# Antibody Fv substitutions against a phage HPr domain-containing protein

Target, an HPr domain-containing protein from unclassified Caudoviricetes: MTKYKIHFHTPEEVKAFVEFASQQNYDIDISLNHYTIDAKSIMGIFSLDLSKELIITFHCSDEEAKEFYENFQKLLDN

Starting Fv: VH: QVQLKESGPGLVAPSQSLSITCTVSGFSLTNLIVHWVRQPPGKGLEWLGIIGNLDYKFYDSALMSRLSISKDNSKSQVFLKMNSLQSTDTAMYYCASIKIIDDGLKIYWGQGTLVTVSA VL: DVLMTQTPLSLPVSLGDQASISCRSSQILGTRNSSRYLEWYLQKPGQSPKLLIYKLSNLHSGVPDRFSGSGSGTDFTLKISGVEAEDLGVYYCFQTAYDSATFGGGTQLEIK

Heavy- and light-chain residues are prefixed H: and L: and numbered sequentially along each chain, not by an antibody scheme. Target residues have no prefix. All structures and effects on binding were computed rather than measured.

The site had three parts. CDR-H2 covered a largely hydrophobic patch formed by helical P11, I42, M43 and F46 and the loop residue L50. CDR-H3 and CDR-L2 met the strand around Y35, while CDR-L1 faced the acidic D27, D29 and D38. Each mutant was built on, and compared with, the best design so far, called the template.

## The Y35 strand and acidic edge

The first mutant carried H:D103S and L:R32G, and its predicted grip was about unchanged. H:D103 had rested against H34, whereas serine found no lasting partner. Glycine gave up the salt bridges from L:R32 to D27 and D29 and its hydrogen bond to H59. The contacts did not explain why this cost so little, and the template was kept.

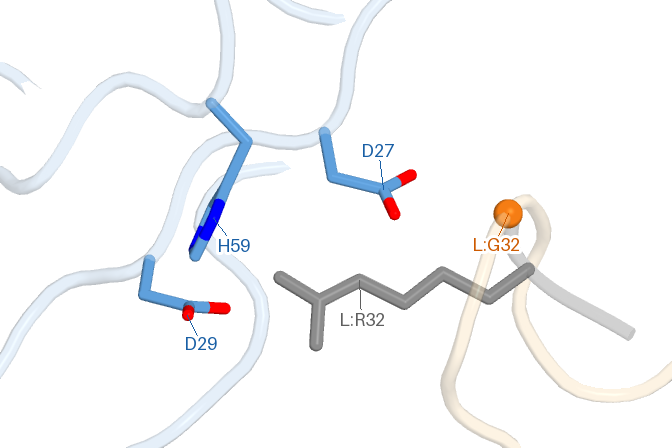
L:R32G near D27, D29 and H59, with the old side chain gray, the new one orange and target residues blue. Throughout, dashed lines are the polar contacts of just the one model drawn; the text goes by what most predictions agree on, which may be fewer bonds.

H:D102G with H:D103L drew a computed verdict of detrimental. H:D102 had formed backbone hydrogen bonds with H34 and Y35; glycine only grazed Y35, and the neighboring leucine made no stable contact. H:I100 also left Y35. Glycine can form the same backbone bonds, so added loop flexibility may have been responsible, although the leucine could have contributed.

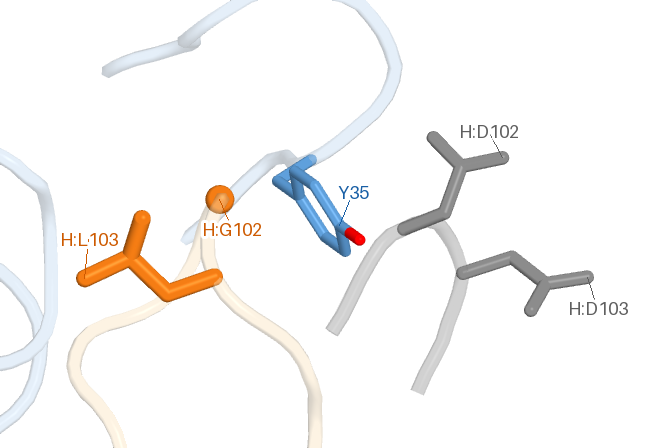
H:D102G and H:D103L near Y35, with the old binder laid onto the new pose.

In a word, the prediction for H:I100D with L:T31K was worse. The pose shifted, with the CDR-H3 aspartate meeting I37 instead of Y35. L:T31 had hydrogen-bonded to D38 and leaned on K40, but lysine lay against S22. L:R36 gained salt bridges to D27 and D38, while H:F58 lost M43. Introducing charges at a hydrophobic contact and beside a target lysine plausibly unsettled the fit.

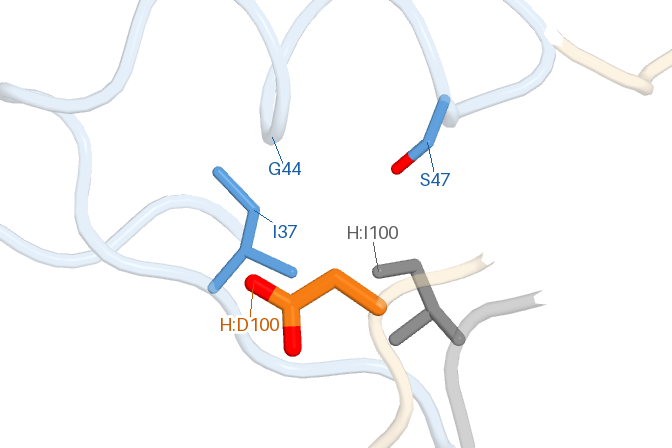
H:I100D near I37, G44 and S47, with the old binder laid onto the new pose.

## The F46 patch and its periphery

H:G52R and H:I100M together greatly loosened the predicted grip. No reliable pose emerged, so the new contacts were unknown. H:G52 had sat just within reach of F46, where a long, charged arginine probably could not fit. Replacing the isoleucine against Y35 with flexible methionine may also have mattered.

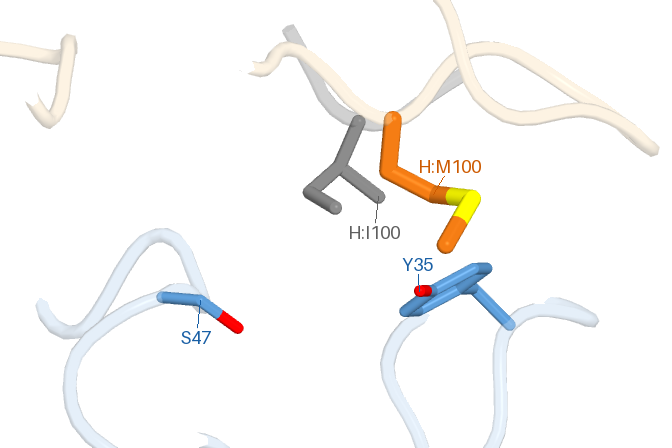
H:I100M near Y35 and S47, with the variant laid onto the earlier design's pose.

For H:Y56W with L:Y98D, the modelled effect was inconsequential, and the template stayed. Tryptophan preserved the tyrosine's packing on P11 and F46 but lost K15, including a hydrogen bond. L:D98, like the tyrosine before it, only brushed I42 and M43. Aromatic coverage of the patch seemed more important than the bond to K15.

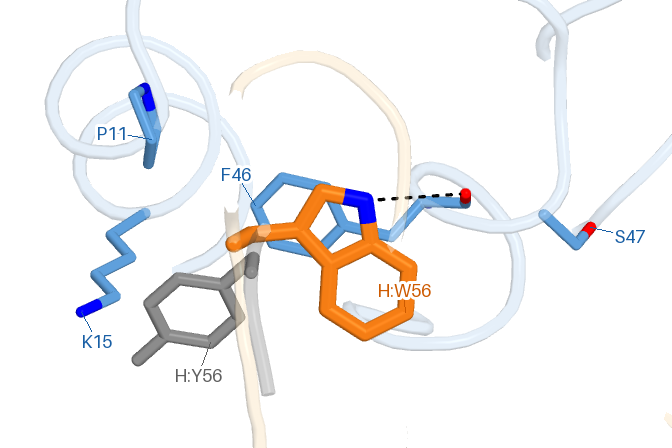
H:Y56W beside P11, K15, F46 and S47.

The mutant combining H:L105R and L:R32Q was predicted to be worse, and its placement was uncertain. It put a charge where CDR-H3 leucine had packed on Y35 and removed the charge facing D27 and D29. Since an earlier mutant had tolerated losing L:R32, suspicion fell more on H:L105R, without isolating it.

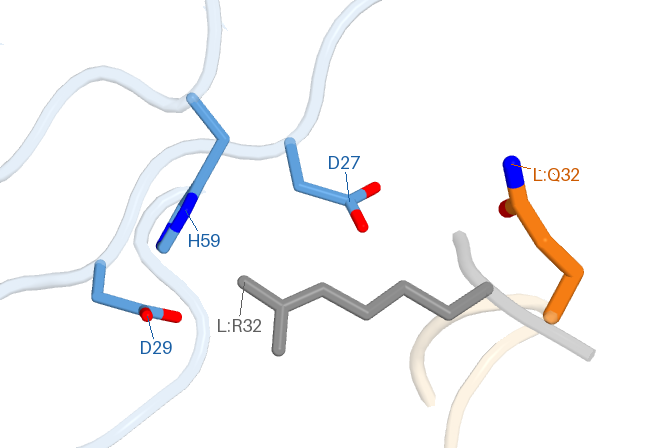
L:R32Q near D27, D29 and H59.

Introducing H:L54I and L:R32G weakened the expected hold. In CDR-H2, isoleucine kept the leucine's contacts with T10 and L50 but missed P11. Neighboring H:N53 moved from L48 and L50 toward D49, and both CDR-L1 arginines lost their salt bridges. L:R32G had appeared in a neutral mutant, suggesting that isoleucine's branching near the backbone suited this spot poorly.

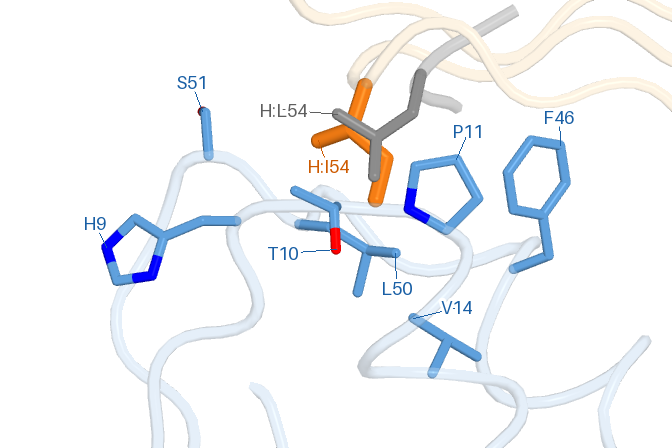
H:L54I among H9, T10, P11, V14, F46, L50 and S51.

## Around Y35 and S47

H:D103Y with H:L105Q was computed to be detrimental. Tyrosine reached S47, where the aspartate had met H34, and glutamine did not maintain the leucine's contact with Y35. H:I100 and L:K55 also stopped packing on Y35, and H:D102 lost its backbone bond to H34. The new contacts apparently did not compensate for uncovering that aromatic ring.

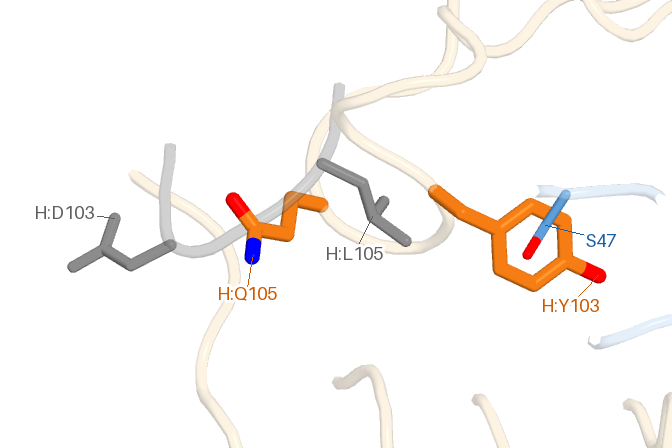
H:D103Y and H:L105Q near S47, with the old binder laid onto the new pose.

The prediction for H:I33L with L:T96S was neutral, so neither was retained. In CDR-H1, leucine packed on S47 as isoleucine had, and H:N31 picked up D49. In CDR-L3, serine lost the threonine's faint contact with S41 and M43. Both substitutions were conservative and seemed to leave the main packing intact.

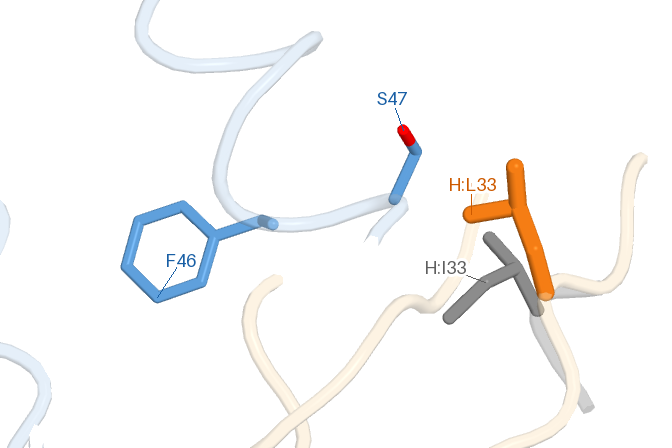
H:I33L beside F46 and S47.

## The P11 and F46 surface

With H:L54Q and L:K55F, the modelled grip loosened and the pose could not be trusted. Glutamine put a polar amide where leucine had nestled among T10, P11 and L50. In CDR-L2, phenylalanine could not reproduce the lysine's hydrogen bond to the T36 backbone, even if it could pack on Y35. Either change could have been responsible.

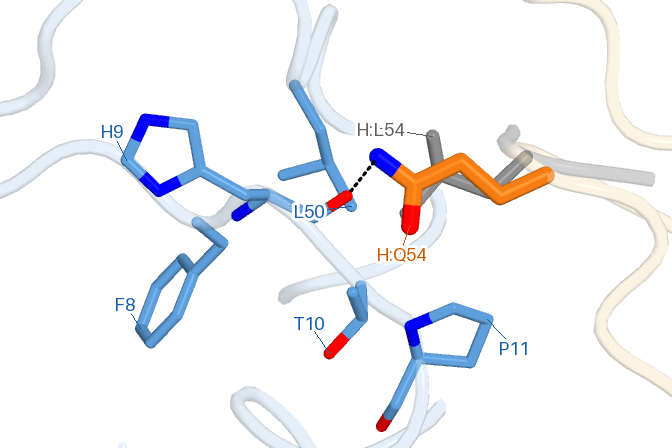
H:L54Q near F8, H9, T10, P11 and L50.

The computed verdict on H:L54T with H:L105R was strongly detrimental, again without a dependable pose. Threonine was shorter and more polar than the leucine against P11 and L50, and arginine replaced a hydrophobic partner of Y35. Every mutant altering either leucine had fared worse, consistent with a need for well-fitted nonpolar side chains, though neither position was changed alone.

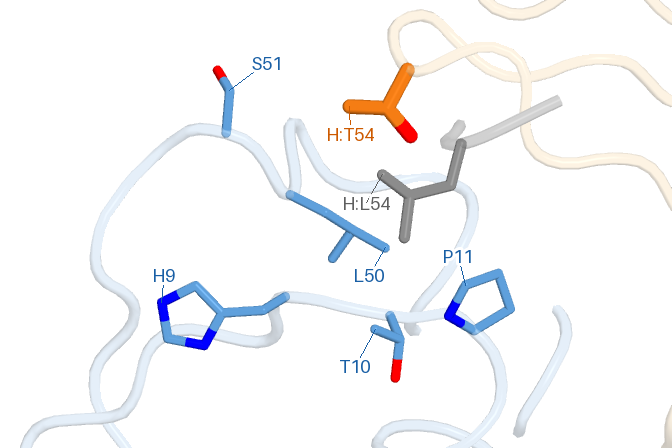
H:L54T near H9, T10, P11, L50 and S51.

H:Y56P with H:F58V was, by prediction, worse. Proline kept none of the tyrosine's contacts with P11, K15 and F46, while valine held M43 and F46 but no longer reached I42. H:N53 also lost its bond to the L48 backbone. Set beside the tolerated tryptophan at H:56, this suggested that the patch needed broad side chains, although proline may also have distorted CDR-H2.

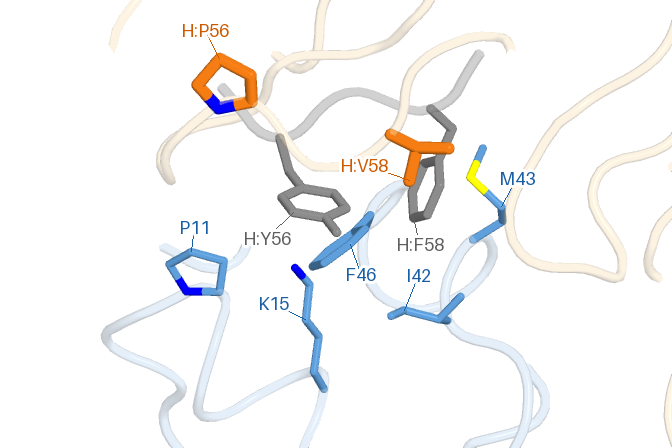
H:F58V and H:Y56P near P11, K15, I42, M43 and F46.

## The D38 strand and M43 helix

L:S34V and L:Y37L tightened the predicted grip, and this mutant became the template. L:S34 had lacked a steady partner; valine packed along T36, I37 and D38 and made a backbone hydrogen bond with D38. Leucine surrendered the tyrosine's hydrogen bond to D38 and only skimmed S41 and G44. L:S35 also reached D38, while L:R36 lost its salt bridge to D29. The pair may have let CDR-L1 settle against the strand.

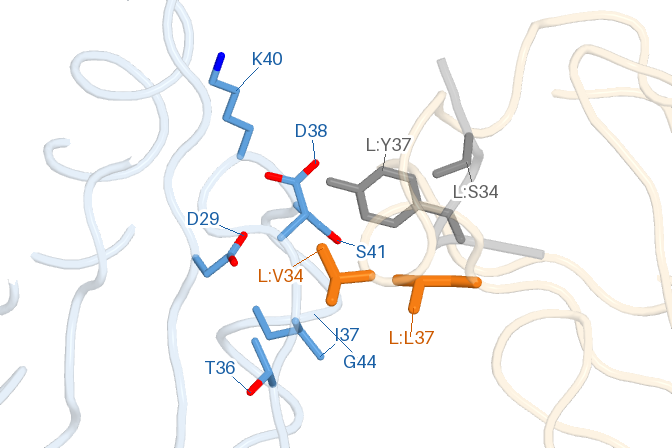
L:Y37L and L:S34V near D29, T36, I37, D38, K40, S41 and G44.

H:G52A with L:T96S was computed to be strongly beneficial, and both were carried forward. Alanine packed on F46, which glycine had hardly reached, while L:S96 remained marginal near S41, M43 and G44. H:W47 gained M43 and H:N53 bonded to the S47 backbone, although the H:Y56 hydrogen bond to K15 and the L:R32 salt bridge to D27 disappeared.

L:T96S had been part of a neutral mutant on the earlier template, so alanine was the likelier contributor, though this was not isolated. A gap that accepted a methyl group but not arginine would fit both substitutions at H:52.

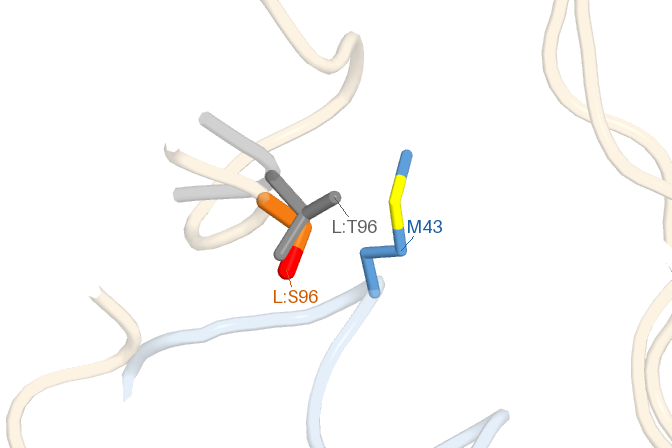
L:T96S beside M43.

For H:K57T with L:Y98G, the prediction was worse, and the template was kept. Neither residue at H:57 held a target contact. In this template, L:Y98 made a backbone hydrogen bond with M43, whereas glycine only grazed I42 and M43. H:I50 also lost M43, and H:N53 its bond to S47. Aspartate at L:98 had been tolerated before that backbone bond appeared, so glycine's flexibility was a plausible cause, with H:K57T not excluded.

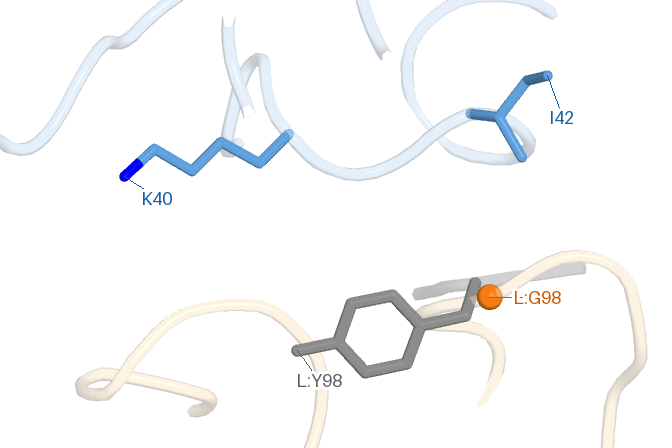
L:Y98G near K40 and I42.

## The resulting interface

The best design carried H:G52A, L:S34V, L:Y37L and L:T96S. It had a confidently modelled interface and was predicted to bind far better than the starting Fv.

Final Fv: VH: QVQLKESGPGLVAPSQSLSITCTVSGFSLTNLIVHWVRQPPGKGLEWLGIIANLDYKFYDSALMSRLSISKDNSKSQVFLKMNSLQSTDTAMYYCASIKIIDDGLKIYWGQGTLVTVSA VL: DVLMTQTPLSLPVSLGDQASISCRSSQILGTRNVSRLLEWYLQKPGQSPKLLIYKLSNLHSGVPDRFSGSGSGTDFTLKISGVEAEDLGVYYCFQSAYDSATFGGGTQLEIK

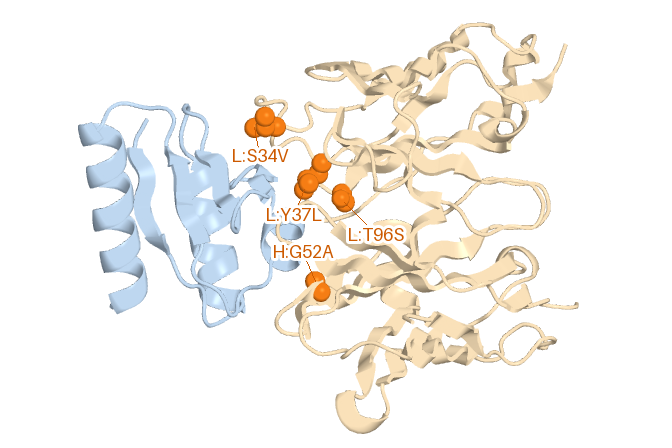
The whole final complex, with the target pale blue, the binder pale orange and side chains differing from the start as orange spheres.

## What the target wanted

The predictions favored close nonpolar coverage of P11, I42, M43, F46 and L50. That meant a small alanine at H:52, leucine at H:54 and aromatics at H:56 and H:58, supported by H:W47 and H:I50 on M43. H:N53 anchored this patch through hydrogen bonds to the backbone of F46, S47 and L48.

Along the strand, they favored hydrophobic residues at H:100 and H:105 near Y35, and lysine at L:55 to reach the T36 backbone. The L:V34 and L:L37 pair accompanied close backbone pairing with D38, supplied in the final model by L:S35. L:Y98 added a backbone bond to M43. Salt bridges at the acidic edge and the hydrogen bond to K15 appeared more expendable.

Although substitutions were always paired, the predictions argued against bulk at H:52, polar or beta-branched residues at H:54, shrinking both CDR-H2 aromatics, charged or polar replacements for the nonpolar residues near Y35, and glycine where the binder's backbone bonded to the target.